# Changing a minibinder against a Cupriavidus DUF2188 domain-containing protein

Target, the DUF2188 domain-containing protein: MASKDVHVVAAGDRWAVVADGGHGRETFRTQKEAIAAGWEQARQRQVDLLIHGRDGHVRERNRFGTEPADASG

Starting binder: SEEEEIFEFLKESMLNAAKKAGLSPKAIKKLEKLLKKAEKKVKKAAKGESESEVAFLKIQINFWTLVAKLTKSPQVKKQAKNMAKFKKKQLAAQ

Here is the predicted structure of the unmutated complex.
Amino acid sequence: MASKDVHVVAAGDRWAVVADGGHGRETFRTQKEAIAAGWEQARQRQVDLLIHGRDGHVRERNRFGTEPADASG
Amino acid sequence: SEEEEIFEFLKESMLNAAKKAGLSPKAIKKLEKLLKKAEKKVKKAAKGESESEVAFLKIQINFWTLVAKLTKSPQVKKQAKNMAKFKKKQLAAQ
């Protein structure tokens, strides 16, 4: 069981929520829907949520709980 | 725009968190006023006049700093300060 950050990324005309440890890629018609779903997944897993713009750049990184940014340990 | 959609989600999320943390309606209105002023920064970022990541980080720092000042709960104050500190670290890494 690996703790992995959740990403919201553009997928063509849709938006995808990607979480390595959770397996599976759910897509949504709007970014807002994908952000809401990704937010809940990251909250439940207590990992970071990274929201990407269409250009691939991270627009927002949200941390849940007290886990530090370098939680590689 | 992507910037405005992300901002609307952040605004709703942060205000809901403050409400669940027990901040008073007066405190919530102060936080809402802060976020309304922040819309100008978001619009500048959407026009390409500034980096959107930087704008969002600064807005969140200001929001959680104000939450820490307005709350009567030592636990909420610590959490808000930690969130602001986390966002400041993110900003410094930009």
């Amino acid at each position: 069981m690996a703790s992995k950050d959740v990403h919201v990324v553009a997928a063509g005309d849709r938006w995808a929520v990607v979480a390595d440890g959770g397996h599976g890629r759910e897509t949504f018609r709007t970014q807002k829907e994908a952000i809401a779903a990704g937010w809940e997944q990251a909250r439940q897993r207590q990992v970071d949520l990274l929201i990407h713009g269409r250009d691939g750049h991270v627009r927002e990184r949200n941390r849940f709980g007290t886990e530090p940014a370098d939680a590689s340990g | 725009s992507e910037e405005e959609e992300i901002f609307e989600f952040l605004k709703e999320s942060m205000l809901n968190a403050a409400k669940k943390a027990g901040l008073s309606p007066k405190a919530i209105k102060k936080l809402e006023k802060l976020l309304k002023k922040a819309e100008k920064k978001v619009k500048k970022a959407a026009k390409g006049e500034s980096e959107s990541e930087v704008a969002f980080l600064k807005i969140q720092i200001n929001f959680w700093t104000l939450v820490a000042k307005l709350t009567k709960s030592p636990q909420v104050k610590k959490q808000a300060k930690n969130m602001a500190k986390f966002k400041k670290k993110q900003l410094a890494a930009q």

All structures and binding effects described here are computed predictions, and none is an experimental finding.

## Variant 1: S13D

Is the interaction with the target likely to be reinforced by S13D, in the binder's first helix?

Prediction: No, likely undermined. Neither the starting binder nor this variant settles reliably on the target, so contacts cannot explain why an acid fares worse than serine. The starting design remains the current lead.

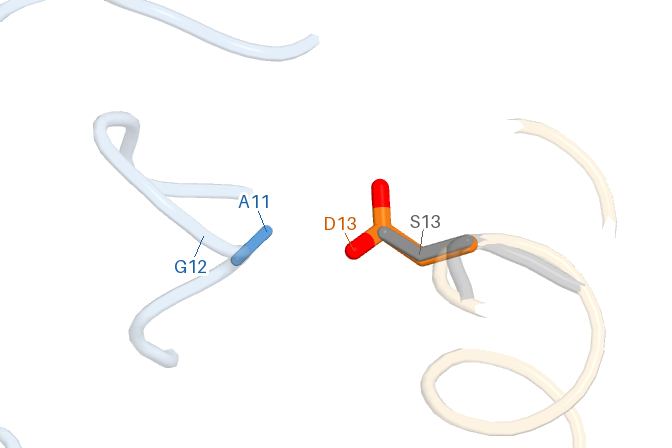
S13D near target A11 and G12, with the old binder laid onto the new pose, the old side chain gray, the new one orange and target residues blue. The close-ups each come from a single predicted structure, whose polar contacts are dashed; only those that persist from model to model count as bonds in the text.

## Variant 2: K87N

Is K87N, in the binder's fourth helix, expected to reduce binding?

Prediction: Yes, it reduces it. A long, positive side chain becomes short and neutral, but the binder's placement is uncertain with either, leaving the cause open. K87 stays.

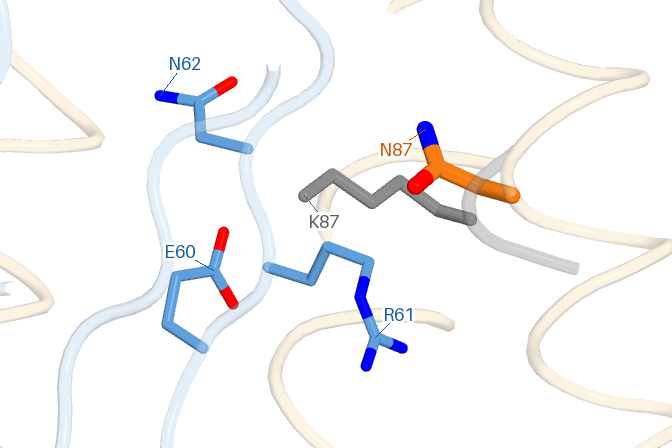
K87N with target E60, R61 and N62.

## Variant 3: L10Q

Would L10Q, in the first helix, be a predicted gain or loss for binding?

Prediction: A large gain. The binder now docks in a well-defined position, with Q10 lying against target E60 and hydrogen bonding to both E60 and N62. Glutamine's amide probably satisfies these polar strand residues in a way that leucine's hydrocarbon cannot. This variant becomes the current lead.

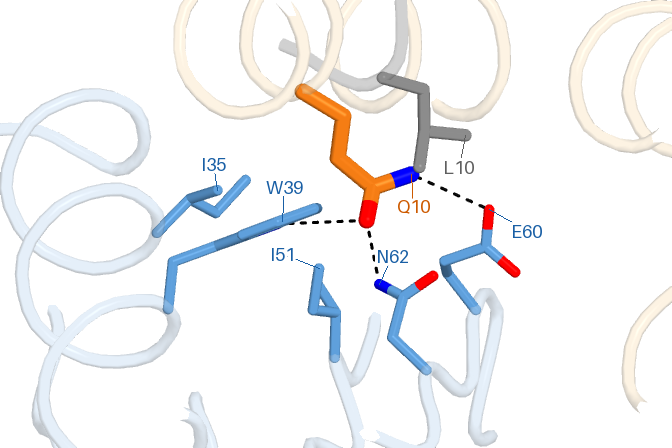
L10Q among target I35, W39, I51, E60 and N62.

## Variant 4: M14A

Is the interaction likely to be reinforced by M14A, in the first helix?

Prediction: No, likely undermined, and severely. M14 rests against W39 on a target helix, whereas alanine only grazes it. Binder I6 picks up contact with target E60, and binder E2 stops packing against target R54. Methionine's reach across the tryptophan ring appears important, and M14 is retained.

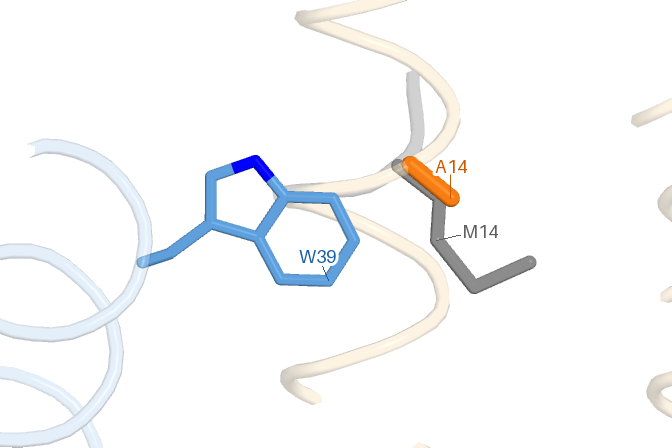
M14A beside target W39.

## Variant 5: K87Y

Is K87Y, in the fourth helix, expected to reduce binding?

Prediction: Yes, it reduces it sharply. In the current lead, K87 forms a salt bridge with target E60 and hydrogen bonds to N62 and the backbone of R61. With tyrosine, the binder has no dependable placement. A rigid, neutral ring is presumably a poor substitute for a flexible, positive side chain on this strand, so lysine stays.

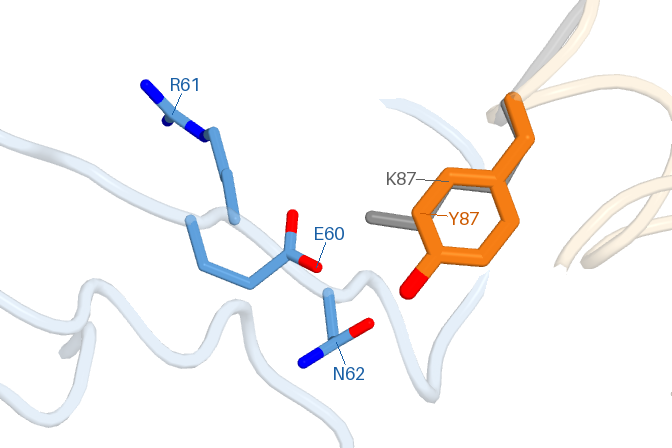
K87Y by target E60, R61 and N62, with the variant laid onto the earlier design's pose.

## Variant 6: E2T

Would E2T, at the start of the first helix, be a predicted gain or loss for binding?

Prediction: Neither one. E2 lies against the target loop at G53 and R54 and hydrogen bonds to the R54 backbone, but also sits near the negative D55. Threonine makes no lasting contact, while binder I6 gains one with target E60. Relief from charge repulsion may offset the lost contacts. The current lead keeps E2.

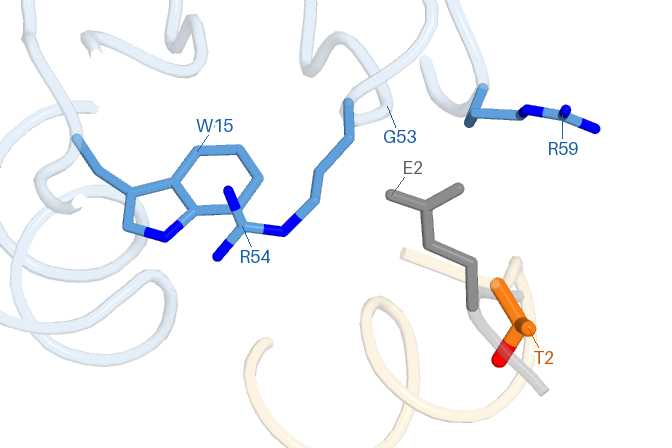
E2T with target W15, G53, R54 and R59.

## Variant 7: M14G

Is the interaction likely to be reinforced by M14G, in the first helix?

Prediction: No, likely undermined to a large degree. Methionine's contact with target W39 goes, and the docking becomes uncertain. Glycine can also loosen a helix, but since helix-friendly alanine fares badly too, lost packing is the likelier shared cause. M14 remains.

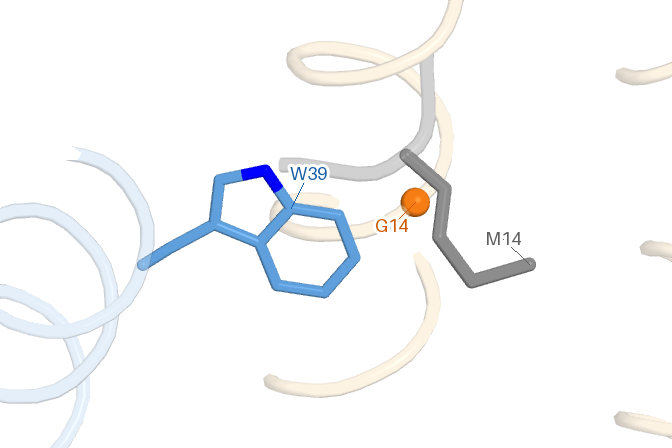
M14G next to target W39.

## Variant 8: K89F

Is K89F, in the fourth helix, expected to reduce binding?

Prediction: Yes, it reduces it greatly. K89 has no persistent contact with the target in the current lead, yet phenylalanine leaves the binder without a reliable position. The contacts do not explain this, although losing a positive charge or exposing a greasy ring could contribute. The change is dropped.

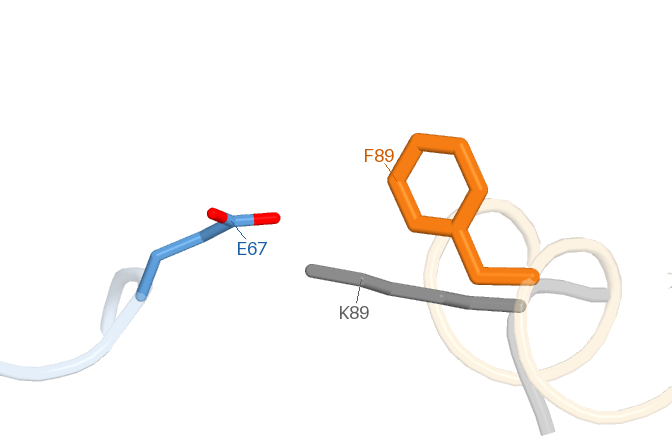
K89F near target E67, with the variant laid onto the earlier design's pose.

## Variant 9: Q10M

Would Q10M, in the first helix, be a predicted gain or loss for binding?

Prediction: A large loss. Q10 hydrogen bonds to target E60 and N62, and with methionine the defined docking disappears. The two side chains have similar reach, which suggests that the polar amide matters more than filling the space. Q10 is kept.

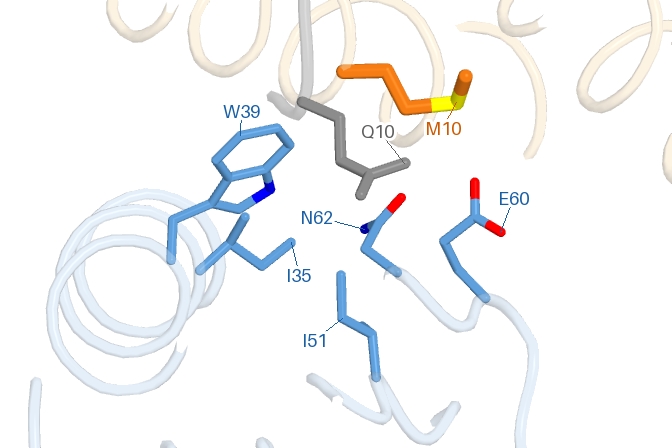
Q10M among target I35, W39, I51, E60 and N62, with the variant laid onto the earlier design's pose.

## Variant 10: E53L

Is the interaction likely to be reinforced by E53L, in the binder's third helix?

Prediction: Yes, likely reinforced. E53 makes no consistent contact with the target, and leucine just brushes R59 on a target strand. So light a touch hardly explains the improvement, and an effect on the binder's own helix is possible. The current lead now carries L10Q/E53L.

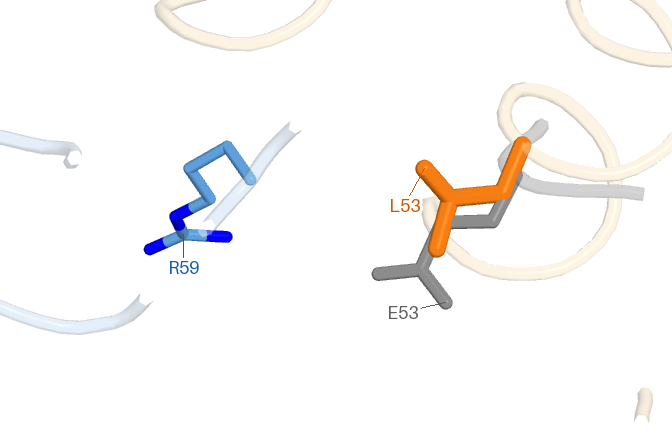
E53L beside target R59.

## Variant 11: Q90E

Is Q90E, in the fourth helix, expected to reduce binding?

Prediction: No, it increases it. Glutamine and glutamate both merely skim target R61. Elsewhere, binder Q10 loses its packing against target W39 and its hydrogen bond to E60, and binder F86 loses contact with target N62. The contacts therefore do not account for the gain, though a negative charge near the arginine may help even without a salt bridge. L10Q/E53L/Q90E becomes the current lead.

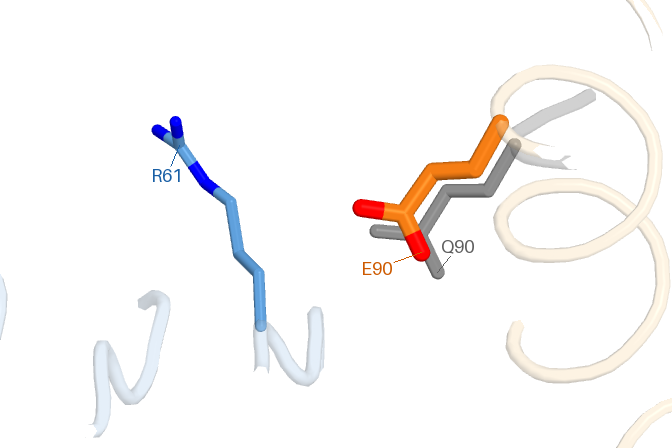
Q90E beside target R61.

## Variant 12: N82W

Would N82W, in the fourth helix, be a predicted gain or loss for binding?

Prediction: A large loss. N82 only grazes T66 in a target loop. Tryptophan presses against target R63 and T66 and hydrogen bonds to the G65 backbone, while binder Q79 and Q10 gain contact with target T66 and W39, respectively. The added contacts leave the loss unexplained, though the bulky ring might force the loop into an unfavorable shape. N82 stays.

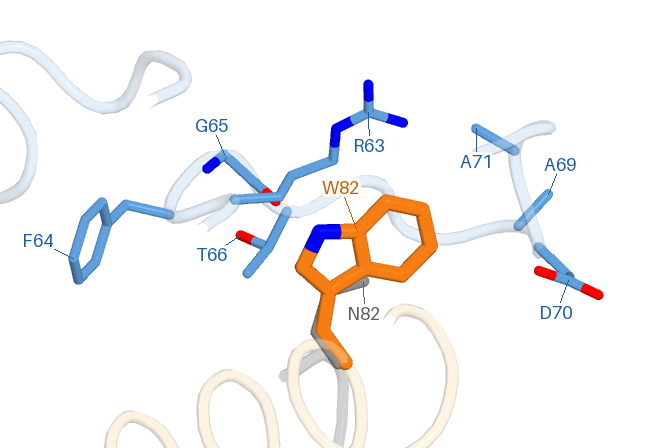
N82W with the target stretch that includes R63, F64, G65, T66 and D70.

## Variant 13: F9I

Is the interaction likely to be reinforced by F9I, in the first helix?

Prediction: No, likely undermined. Both side chains lie against Q31, K32 and I35 on a target helix. Binder Q10 even gains hydrogen bonds to target W39 and E60 and contact with I51. Those contacts do not explain the decline, but a flat ring may fit this surface better than a branched chain. F9 is retained.

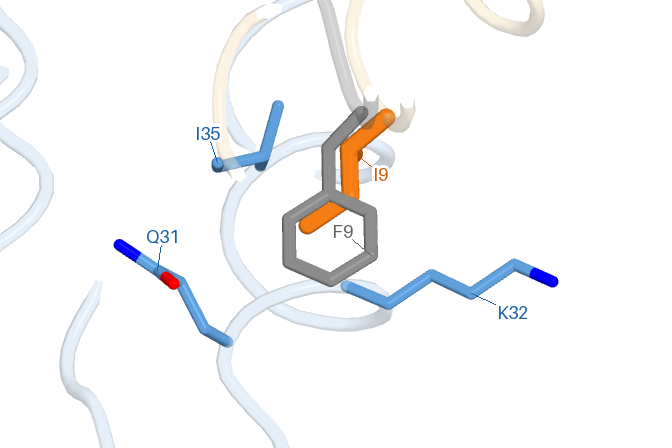
F9I against target Q31, K32 and I35.

## Variant 14: F86R

Is F86R, in the fourth helix, expected to reduce binding?

Prediction: Yes, it reduces it drastically. F86 nestles against target R61 and R63, whose long side chains suit an aromatic neighbor. With arginine, the binder no longer docks reliably, plausibly because the new positive charge is repelled by theirs. The current lead keeps F86.

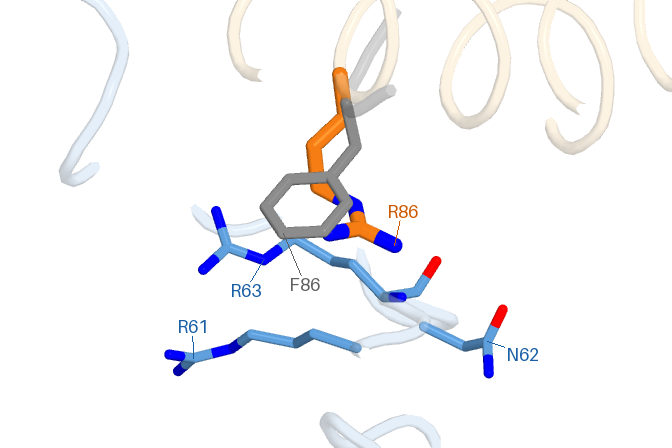
F86R by target R61, N62 and R63, with the variant laid onto the earlier design's pose.

## Variant 15: K20L

Would K20L, in the first helix, be a predicted gain or loss for binding?

Prediction: A loss. K20 forms a salt bridge with E40 on a target helix, whereas leucine makes only glancing contact with E40 and R43. Binder Q10 adds packing against target W39 and I51 and a hydrogen bond to W39, but these apparently cannot make up for the missing charge pair. K20 stays.

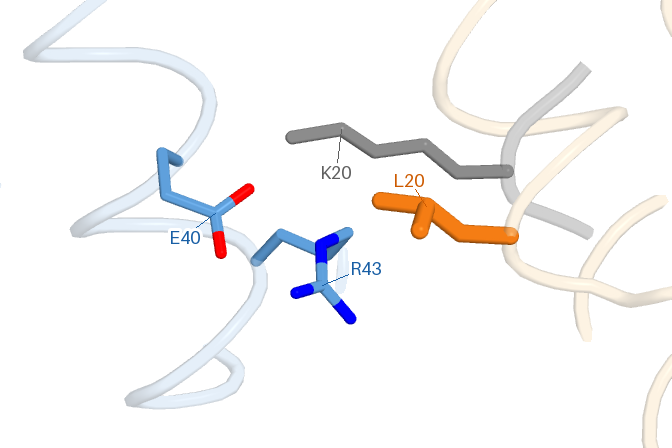
K20L near target E40 and R43.

## Variant 16: F9Y

Is the interaction likely to be reinforced by F9Y, in the first helix?

Prediction: No, likely undermined. Tyrosine keeps phenylalanine's contacts with target Q31, K32 and I35. Binder I6 also reaches target I35, and binder Q10 gains contact with target I51 and a hydrogen bond to W39. The cause is unclear from these contacts, but the result with isoleucine suggests that both shape and nonpolar character count here. F9 remains.

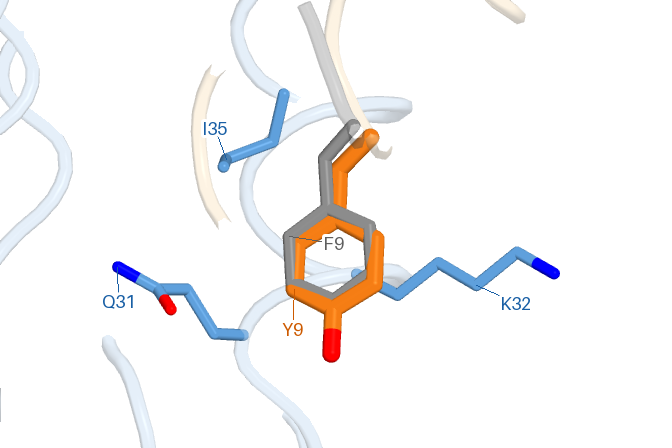
F9Y against target Q31, K32 and I35.

## Variant 17: Q10L

Is Q10L, which restores the starting residue in the first helix, expected to reduce binding?

Prediction: Yes, it reduces it steeply. In the current lead, Q10 rests against target E60 and hydrogen bonds to N62. Leucine makes the docking uncertain again, even with E53L/Q90E present. As with methionine, the missing amide is the probable cause, and Q10 stays.

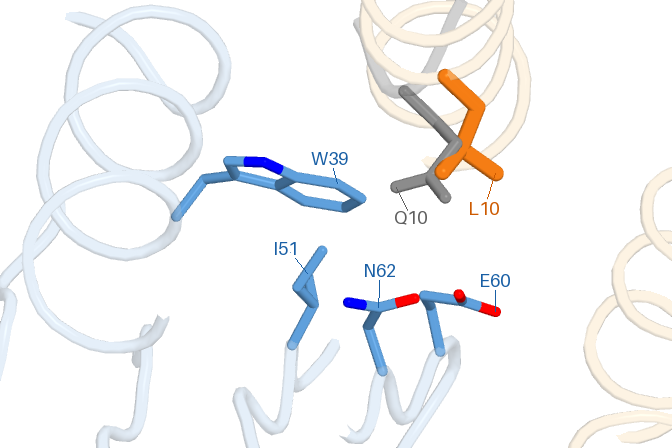
Q10L among target W39, I51, E60 and N62.

## Variant 18: E12D

Would E12D, in the first helix, be a predicted gain or loss for binding?

Prediction: A large loss. Both acids form a salt bridge with target K32, and the variant adds contact between binder Q10 and target I51 and a hydrogen bond from binder K87 to target N62. The contacts leave the drop unexplained. Aspartate is shorter and less suited to helices, so it may hold the bridge under strain. E12 is kept.

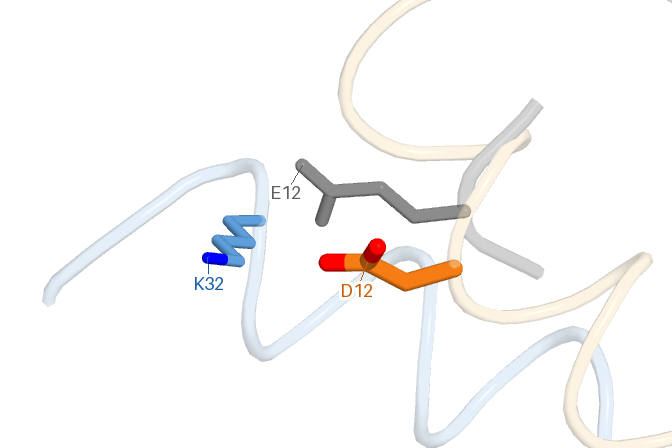
E12D beside target K32.

## Variant 19: F86A

Is the interaction likely to be reinforced by F86A, in the fourth helix?

Prediction: No, likely undermined. Alanine still touches target R63 but loses phenylalanine's contact with R61, while binder Q10 regains contact with target W39. The setback is milder than with arginine, consistent with lost packing costing less than an added like charge. F86 stays.

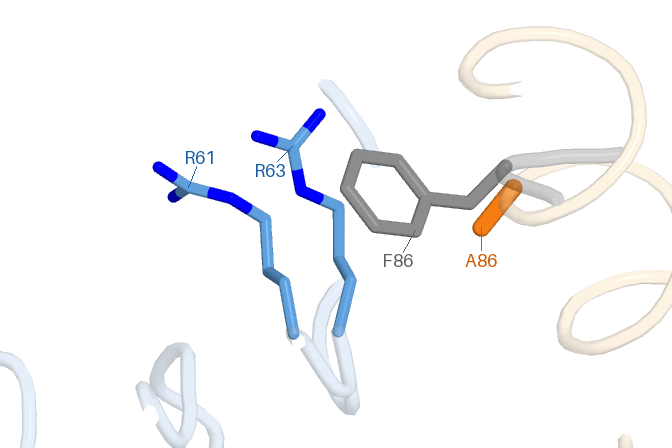
F86A by target R61 and R63.

## The best design and what this target wants

The best design carries L10Q/E53L/Q90E. It is predicted to bind far better than the starting binder, with a confidently modelled interface.

Its sequence: SEEEEIFEFQKESMLNAAKKAGLSPKAIKKLEKLLKKAEKKVKKAAKGESESLVAFLKIQINFWTLVAKLTKSPQVKKQAKNMAKFKKKELAAQ

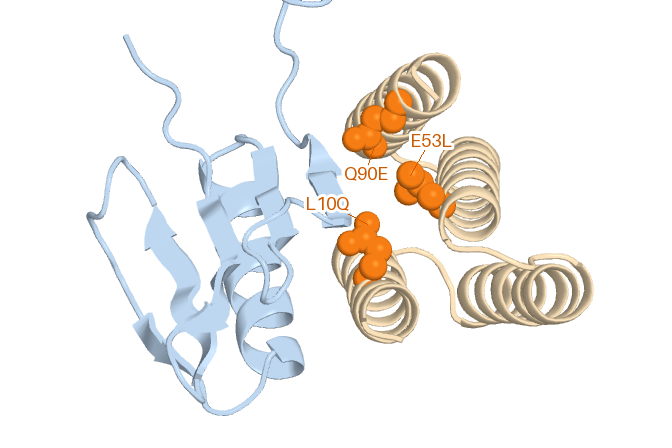
The whole final complex, with the target pale blue, the binder pale orange and side chains that differ from the start shown as orange spheres.

The predictions favor polar side chains facing the target strand around E60 and N62. Binder Q10 is central, since neither leucine nor methionine supports a defined complex there. Binder K87 pairs with target E60 and hydrogen bonds to the R61 backbone, and binder Q60 also hydrogen bonds to E60.

Around target W39, the models favor substantial nonpolar packing. Binder M14 needs its long side chain, and binder S13, A17, W64 and M83 also touch the tryptophan. Phenylalanine is the best residue tried at binder position 9, against target Q31, K32 and I35, and at position 86, against target R61 and R63.

Opposite charges with enough reach are favored too: binder E12 with target K32, and binder K20 with target E40. In the final model, binder E3 also pairs with target R59, and binder K89 with target D70. L53 and E90 help for less certain reasons, while position 2 tolerates threonine.

The predictions argue against nonpolar residues at binder positions 10 and 20, tiny ones at 14, a shorter acid at 12, positive charge at 86, and the aromatic rings tried at 82, 87 and 89. Extra contacts alone are no guarantee of better predicted binding to this target.